Engineer: The surface this binder covers is mostly helical, with hydrophobic side chains set among charged ones and loops at its edges. It belongs to a DUF86 domain-containing protein from Bdellovibrionales, and the design is a 65-residue minibinder.

Target sequence: MTPQLLNQKIESLRNCIQRIEGKLPFAAGQLETDFDLQDIISVNLERAVQICVDIAGKVLAGSSGPSPATMCESFALLAQEGVIPQSIALGMRKSVGLCNMLVHEYSKINWKIVHDVCHLHLGVFRDFAAAVISKTGK

Starting binder: MIELFRKFTIDELHHAIFDADEKTLAIILQVLAEKTKDNPKEFRRSVAHFGGDEEEFWEFIEKNQ

Co-folded model of the target and the binder:
């Protein structure tokens, strides 16, 4: 993956995170009833996760290791190769889990979890990007 | 430690996933498997919150015992 392509994906990731951060702070009860806010948060979390999976896949394609079968395996393989710490791989796994619920189980989403991710756990995306930059470049 | 999580509801356990380290997460997943053993749909929701598939779910528990 070229440095230019990596930078484009990281800028897209930053934009998703900034879109969410621009809505902070909000109460969990507000998120449960404000369907426009739900849509903004959901779309940008899904996009952020998808960008990270795409980055992981492109980094792994540049290696001679196995191809990931799942999104979570992408992050596990990056951690095995020393590109990201295990703690970041674990945080990314949890983010994939939330994304799966947003996509496949929308009517059963616990918006308190989404609220806490937005307020407390968005740093995992920045930590992922920083780790990939460190491994692949200057 | 596991006895404390057995007092949590399934929703409380799902919420606790995000703050758990690897060892604590393995305990949470074990309790989720216990609470959902007779409800396949709820078990699959717990696996989804974990962020993998069933094989990864059980492997994570085993690896972090």
């Amino acid at each position: 993956m070229t440095p230019q392509l990596l930078n484009q994906k990281i800028e897209s990731l930053r934009n998703c995170i900034q879109r969410i951060e621009g809505k902070l702070p909000f109460a969990a009860g507000q998120l449960e009833t404000d369907f426009d806010l739900q849509d903004i948060i959901s779309v940008n979390l899904e996009r952020a996760v998808q960008i990270c999976v795409d980055i992981a896949g492109k980094v792994l394609a540049g290696s001679s290791g196995p191809s990931p079968a799942t999104m979570c395996e992408s992050f596990a393989l990056l951690a095995q190769e020393g590109v990201i710490p295990q703690s970041i791989a674990l945080g990314m796994r949890k983010s994939v889990g939330l994304c799966n619920m947003l996509v496949h189980e929308y009517s059963k989403i616990n918006w308190k979890i989404v609220h806490d991710v937005c307020h407390l756990h968005l740093g995992v995306f920045r930590d992922f990007a920083a780790a990939v930059i460190s491994k692949t470049g200057k | 430690m596991i006895e404390l999580f057995r007092k949590f509801t399934i929703d409380e356990l799902h919420h606790a996933i995000f703050d758990a380290d690897e060892k604590t997460l393995a305990i949470i997943l074990q309790v989720l498997a216990e609470k959902t053993k007779d409800n396949p749909k709820e078990f699959r929701r717990s696996v989804a919150h974990f962020g993998g598939d069933e094989e990864e779910f059980w492997e994570f528990i085993e690896k972090n015992q």

How do they meet?

Analyst: The binder's second helix lays Phe18 against the target's Lys94, Ile113, Val117 and His121. Its fourth and fifth helices reach the target's Leu90, Arg93, Met101 and Lys108. Throughout, residues numbered above 65 are the target's. All structures and binding effects here are computed, and only experiments could confirm them.

Engineer: Each round mutates the baseline, the best design so far. Determine whether F18Y with D19W, in the second helix, retains, exceeds or falls short of the starting binding.

Analyst: It is predicted to fall short. Phe18 has its largely hydrophobic patch and Asp19 hydrogen-bonds to target His121, whereas the variant has no reliable pose. The added hydroxyl, the bulky indole or both could be responsible.

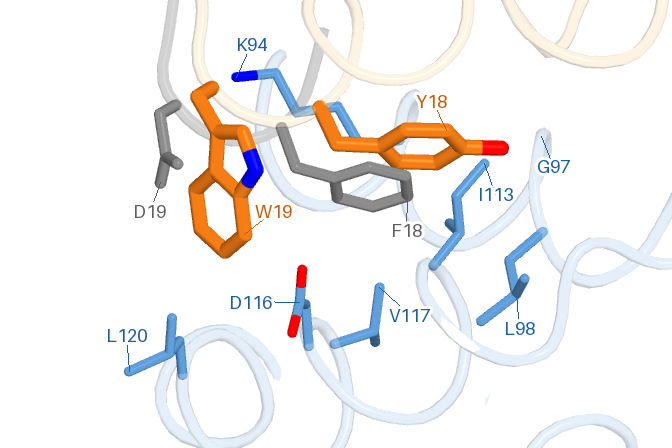
F18Y and D19W near target Lys94, Ile113 and Val117, with old side chains gray, new ones orange and target residues blue. Each close-up shows one of several predicted models, with close polar atoms joined by dashes; a bond that most other predictions lack is treated as absent in the text.

Engineer: Classify L25M, in the third helix, as affinity-enhancing, affinity-reducing or neutral.

Analyst: Strongly affinity-enhancing in the prediction, and it becomes the baseline. Leu25 grazes target Leu90 and Lys94, and Met25 also brushes Arg93. Binder Glu22 now rests on Leu90, and hydrogen bonds form from the Ala48 backbone to Asn100 and from Glu56 to Thr70, although Phe18 leaves His121. Flexible, unbranched methionine may let the whole binder settle better.

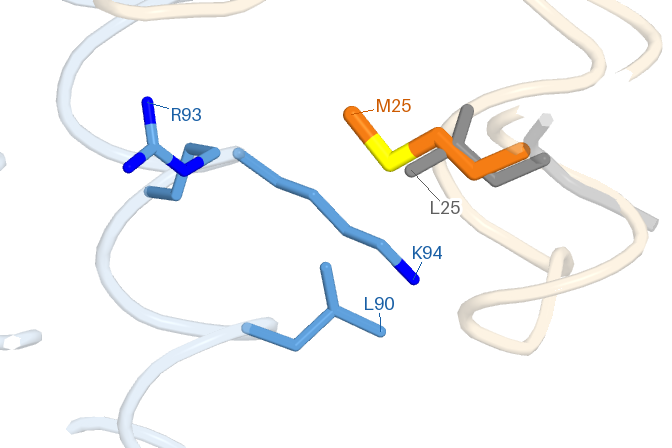
L25M beside target Leu90, Arg93 and Lys94.

Engineer: Does R45Y, in the fourth helix, give better affinity than the baseline?

Analyst: No, predicted affinity is about equal. Arg45 lies against target Lys108, and tyrosine keeps that contact and adds Glu105, while the Ala48 backbone bond to Asn100 disappears. The gain and loss may cancel, and Arg45 stays.

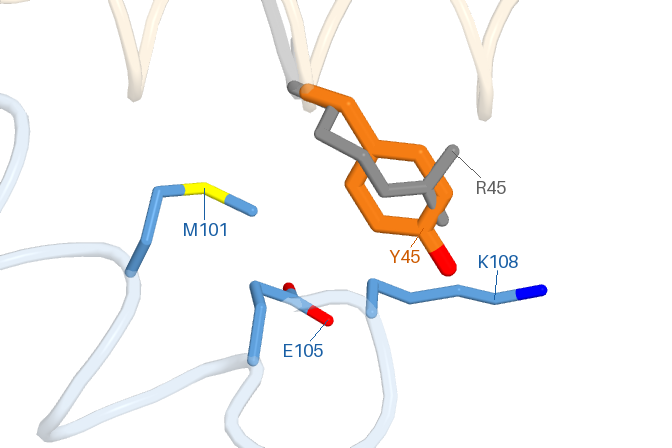
R45Y with target Met101, Glu105 and Lys108.

Engineer: Does A48S, in the same helix, retain, exceed or fall short of baseline binding?

Analyst: It is expected to retain it. The backbone bond to target Asn100 gives way to glancing contact with Gly97, Asn100 and Met101. Serine's small hydroxyl seems to offer little here, and the baseline stands.

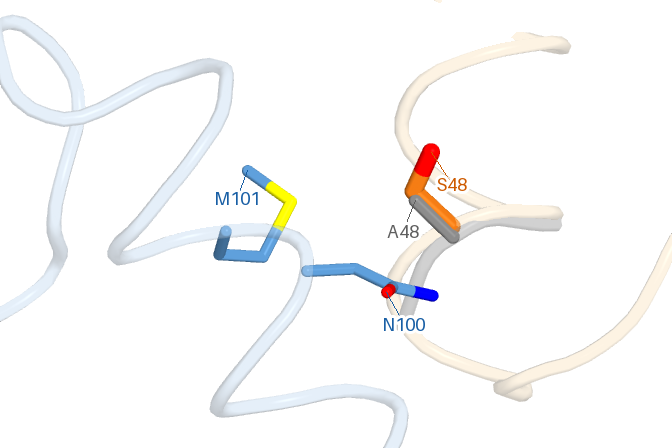
A48S next to target Asn100 and Met101.

Engineer: How would you classify D11P in the second helix together with G51S in the loop after the fourth?

Analyst: Strongly affinity-reducing, as modelled. Asp11 only skims target Asn110, and Gly51 sits close to Cys72, Arg93, Val96, Gly97 and Asn100. The variant cannot be placed with confidence. Proline could disturb the helix and serine could crowd the loop, but their effects cannot be separated.

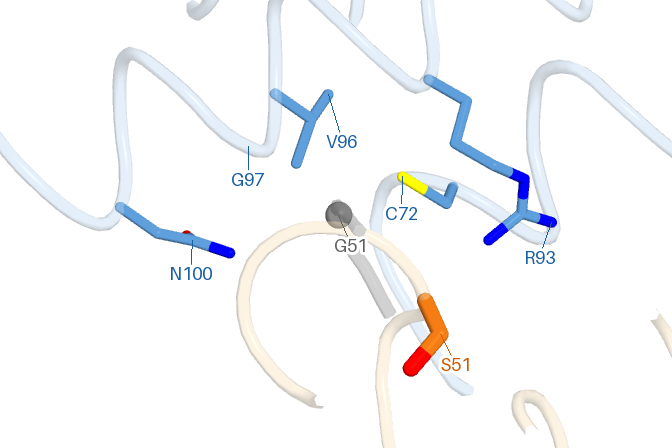
G51S near target Cys72, Arg93, Val96, Gly97 and Asn100, with the variant laid onto the earlier pose.

Engineer: Does F18W improve affinity?

Analyst: No, computed affinity is about equal. The larger ring keeps target Lys94 and Val117, gives up Ile113, and reaches Ser95, Leu98 and His121. Hydrogen bonds are lost at Lys94, at His121 from Asp19, and at Asn100 from Ala48. The patch apparently accepts a bigger aromatic without rewarding it, so Phe18 stays.

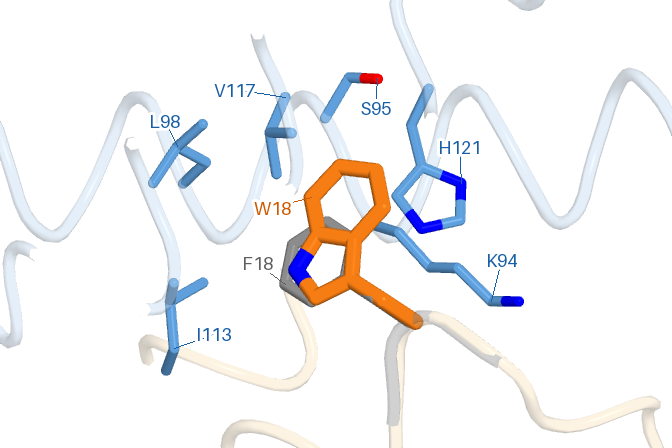
F18W among target Lys94, Ser95, Leu98, Ile113, Val117 and His121.

Engineer: Determine how F18E compares with the baseline.

Analyst: It falls far short in predicted binding. Phenylalanine covers target Ile113, Val117 and Lys94, but with glutamate no dependable pose emerges. Burying a carboxylate against hydrophobic side chains is probably too costly, even with a lysine nearby.

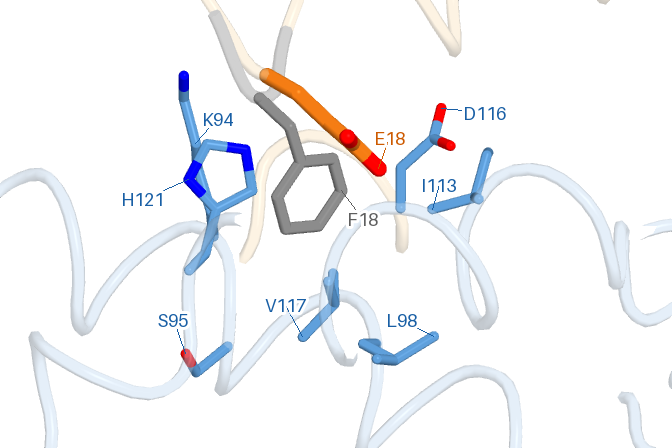
F18E facing target Lys94, Leu98, Ile113 and Val117.

Engineer: Classify the fourth-helix pair A48L and H49Y.

Analyst: Strongly affinity-enhancing by prediction, and both carry into the baseline. Ala48 offers a backbone bond to target Asn100, whereas Leu48 lies across Asn100, Met101, His104 and Glu105. Tyr49 keeps histidine's contact with Met101, adds Ile113 and hydrogen-bonds to the Asn110 backbone.

Elsewhere, binder Arg44 forms a salt bridge with Glu105, Phe18 reaches Leu98, and Lys41 no longer sits near the like-charged Lys108, though some contact with Lys94 is lost. Fuller coverage around Met101 plausibly explains the gain, but the credit belongs to the pair.

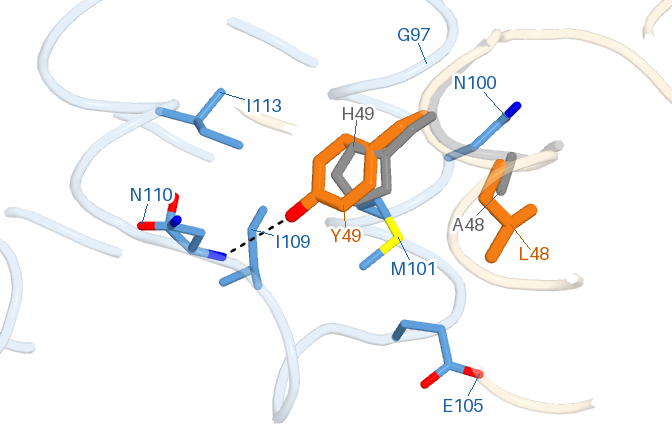
A48L and H49Y around target Asn100, Met101, Glu105, Asn110 and Ile113.

Engineer: Does D53E, in the loop before the fifth helix, give better affinity?

Analyst: No, about equal affinity is expected. Asp53 has no lasting target contact, and the longer glutamate just reaches Thr70. That seems too little to matter, and Asp53 stays.

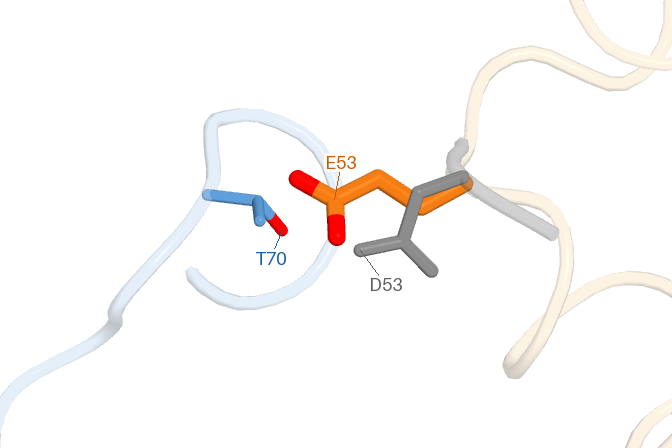
D53E near target Thr70.

Engineer: Does E22N, at the start of the third helix, retain, exceed or fall short of baseline binding?

Analyst: It is predicted to fall far short. Glu22 leans on target Leu90, which the shorter asparagine hardly reaches, and new packing of Met25 on Lys94 does not compensate. So small a contact change explains little of the drop. The lost charge or asparagine's weaker helix preference may contribute.

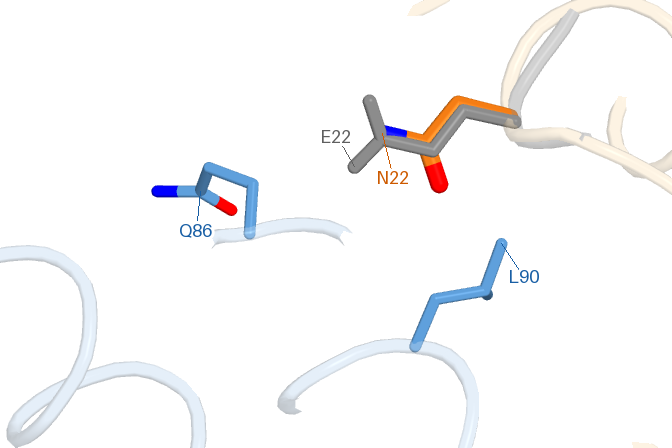
E22N beside target Gln86 and Leu90.

Engineer: Where does R45L belong: enhancing, reducing or neutral?

Analyst: Neutral in the model, so it is not kept. Arg45 by now lies along target Met101, Glu105 and Lys108 and forms a salt bridge with Glu105. Leucine preserves the packing without the bridge. Met25 and Arg44 gain contacts, while Ile17 loses its backbone bond to Lys94. Together with the tyrosine result, this suggests position 45 needs bulk more than charge.

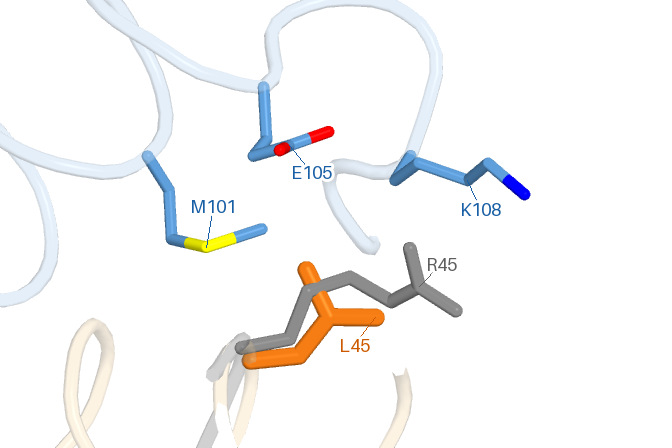
R45L against target Met101, Glu105 and Lys108.

Engineer: Does F50W, at the end of the fourth helix, give better affinity?

Analyst: No, much poorer predicted affinity. Both rings rest on target Arg93. With tryptophan, however, His15 leaves Lys112, Glu22 leaves Leu90 and the salt bridge from Arg44 to Glu105 breaks, while Arg45 gains a bond to the Lys108 backbone. Such scattered changes suggest that the larger ring shifts the binder's seating.

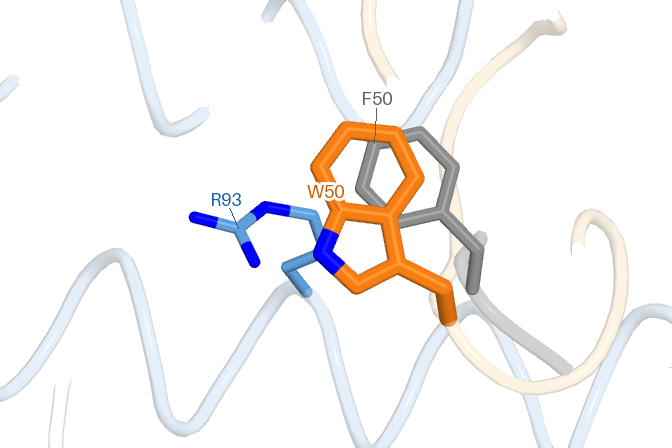
F50W against target Arg93.

Engineer: Determine where F60H, in the fifth helix, stands against the baseline.

Analyst: Its computed binding falls far short. Phe60 covers target Leu90, while histidine keeps no consistent target contact. Leu48 also slips off Glu105, although Phe18 and Met25 gain contact with Lys94. A smaller, polar ring is probably a poor partner for that leucine.

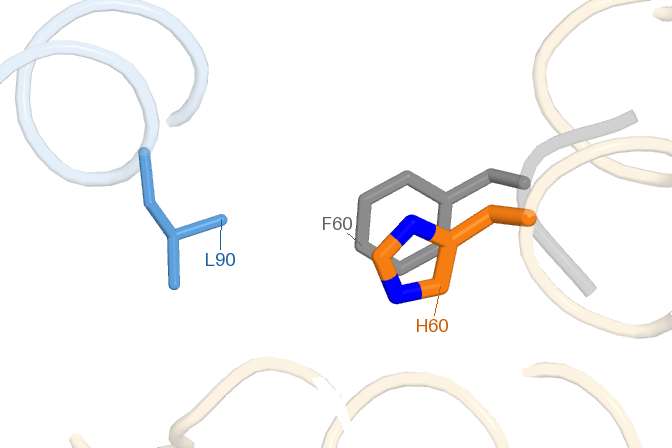
F60H near target Leu90.

Engineer: Classify H14Y, in the second helix.

Analyst: Affinity-enhancing in the prediction, and it joins the baseline. Either ring only brushes target Ile113, so direct contact does not explain the gain. Met25 settles on Lys94 and the Leu48 backbone bonds to Asn100, while Glu22 leaves Leu90 and Tyr49 loses its bond to Asn110. The benefit may come from a subtle repositioning.

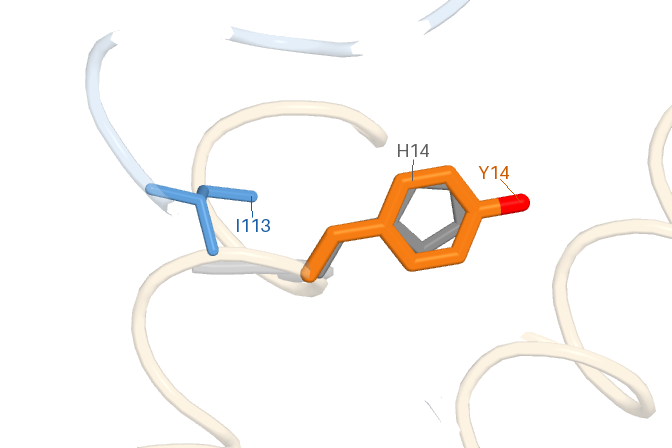
H14Y beside target Ile113.

Engineer: Does the loop mutation G51Y give better affinity?

Analyst: No, modelled affinity is much poorer. Gly51 lies close to target Cys72, Arg93, Val96, Gly97 and Asn100, whereas tyrosine settles against Arg93. Tyr14, Met25 and Tyr49 gain contacts, but Arg45 loses Met101, Lys108 and its salt bridge to Glu105. There is probably too little room for a ring, which fits the earlier serine pair without proving serine was responsible.

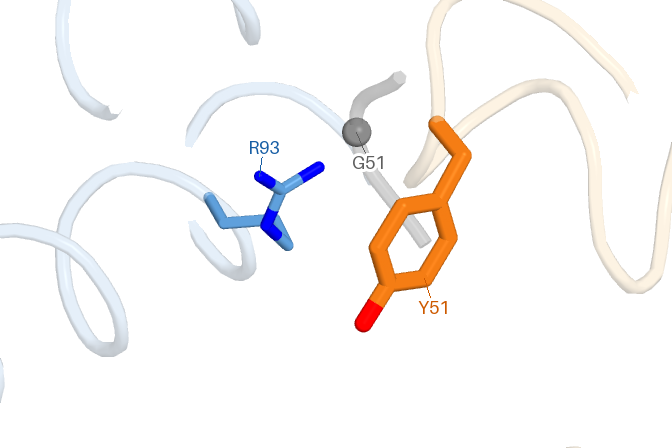
G51Y at target Arg93, with the old binder laid onto the new pose.

Engineer: Does D53N retain, exceed or fall short of baseline binding?

Analyst: It is predicted to retain it. Aspartate and asparagine both skim target Thr70. Neither lengthening this side chain nor removing its charge seems to matter, and the baseline is unchanged.

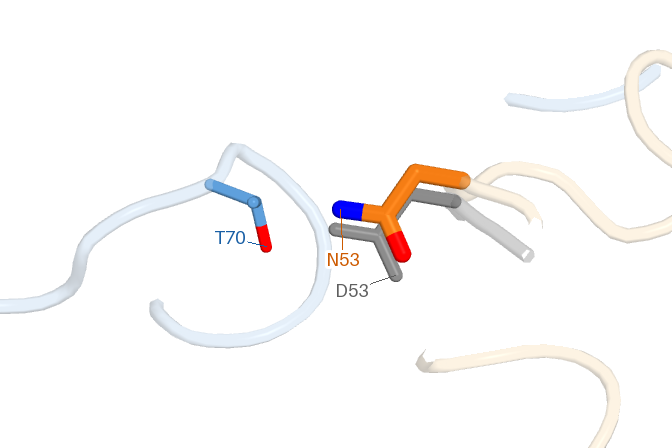
D53N near target Thr70.

Engineer: Classify F18Y combined with D21E, in the loop after the second helix.

Analyst: Affinity-reducing, according to the prediction. Tyr18 keeps target Lys94, Ile113, Val117 and the backbone bond to His121, but loses Leu98. Position 21 grazes Leu90 either way, and Met25 gains packing there. A hydroxyl may suit the hydrophobic patch poorly, but F18Y appears only in pairs, so that remains a suspicion.

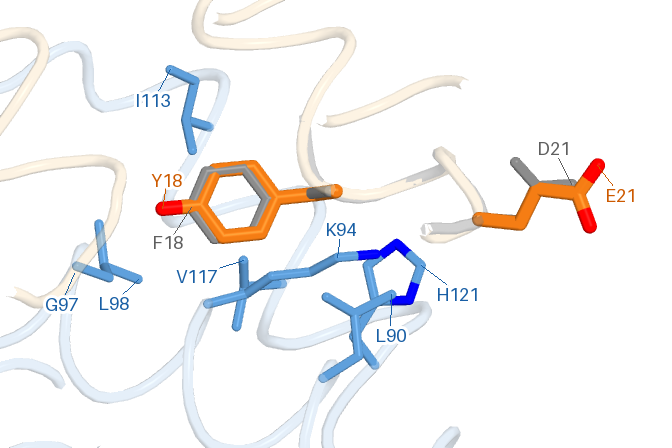
F18Y and D21E with target Leu90, Lys94, Leu98, Ile113, Val117 and His121.

Engineer: Does I17V, in the second helix, improve affinity?

Analyst: No, much poorer affinity is predicted. Both residues make the backbone bond to target Lys94, and the visible loss is a distant one, between Glu56 and Thr70. The contacts do not account for a drop this large. Isoleucine's extra carbon may support the binder's own packing.

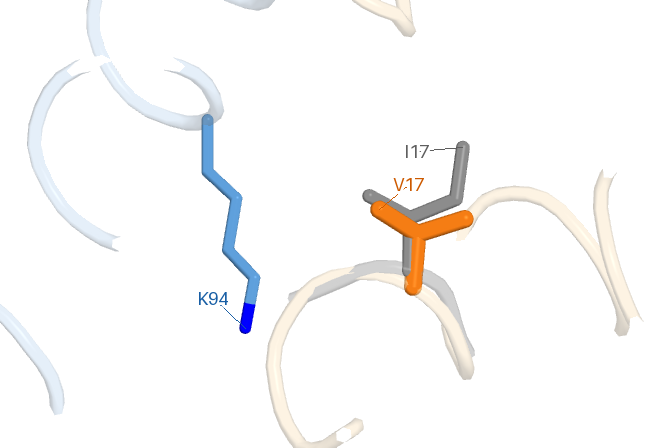
I17V beside target Lys94.

Engineer: Determine how the loop mutation D21S compares with the baseline.

Analyst: It retains the predicted binding. Aspartate and serine each make only marginal contact with target Leu90, so the charge appears dispensable. Asp21 stays.

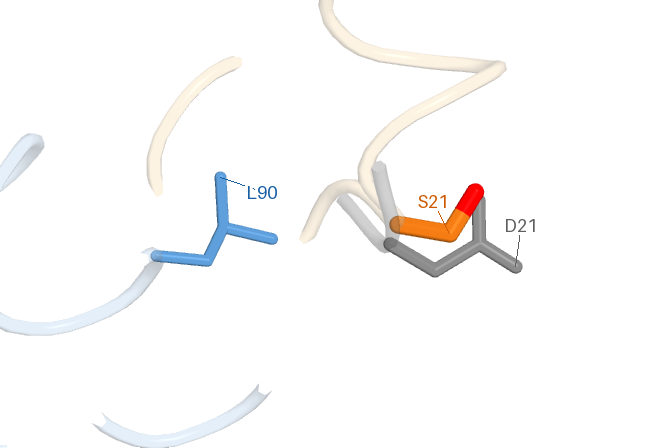
D21S near target Leu90.

Engineer: Which design is best overall?

Analyst: The one carrying H14Y, L25M, A48L and H49Y. It is predicted to bind far better than the start, with a confidently modelled interface.

Final binder: MIELFRKFTIDELYHAIFDADEKTMAIILQVLAEKTKDNPKEFRRSVLYFGGDEEEFWEFIEKNQ

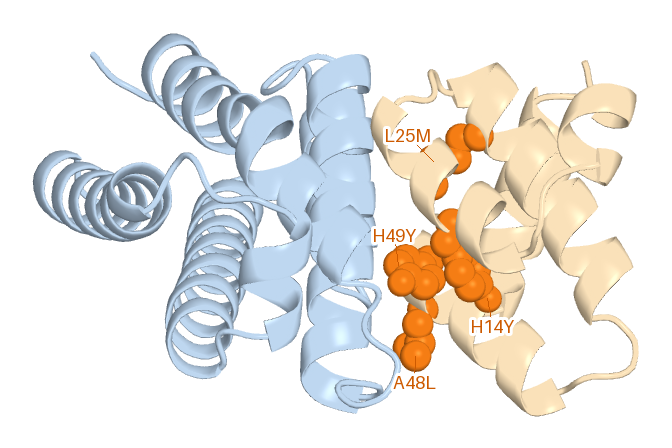
The whole final complex, with the target pale blue, the binder pale orange and side chains that differ from the start as orange spheres.

Engineer: What does this target want from a binder?

Analyst: The predictions favor hydrophobic coverage of several patches. Binder position 18 suits phenylalanine, or about equally tryptophan, against target Lys94, Leu98, Ile113 and Val117. Leu48 and Tyr49 together cover the area around Met101. Phe50 suits Arg93, Phe60 suits Leu90, and flexible Met25 lies against Arg93 and Lys94. Tyr14, Ile17 and Glu22 are also favored, for reasons their contacts leave unclear.

Polar links surround that packing: binder His15 to target Asp116, Asp19 to His121, Glu56 to Thr70, and Arg44 and Arg45 to Glu105. Position 45 also accepts leucine or tyrosine, position 21 accepts serine, and position 53 accepts glutamate or asparagine.

The predictions argue against a negative charge at 18, a polar ring at 60, shorter side chains at 17 and 22, and a larger ring at 50. They favor leaving position 51 as glycine, where the binder's loop runs close to the target.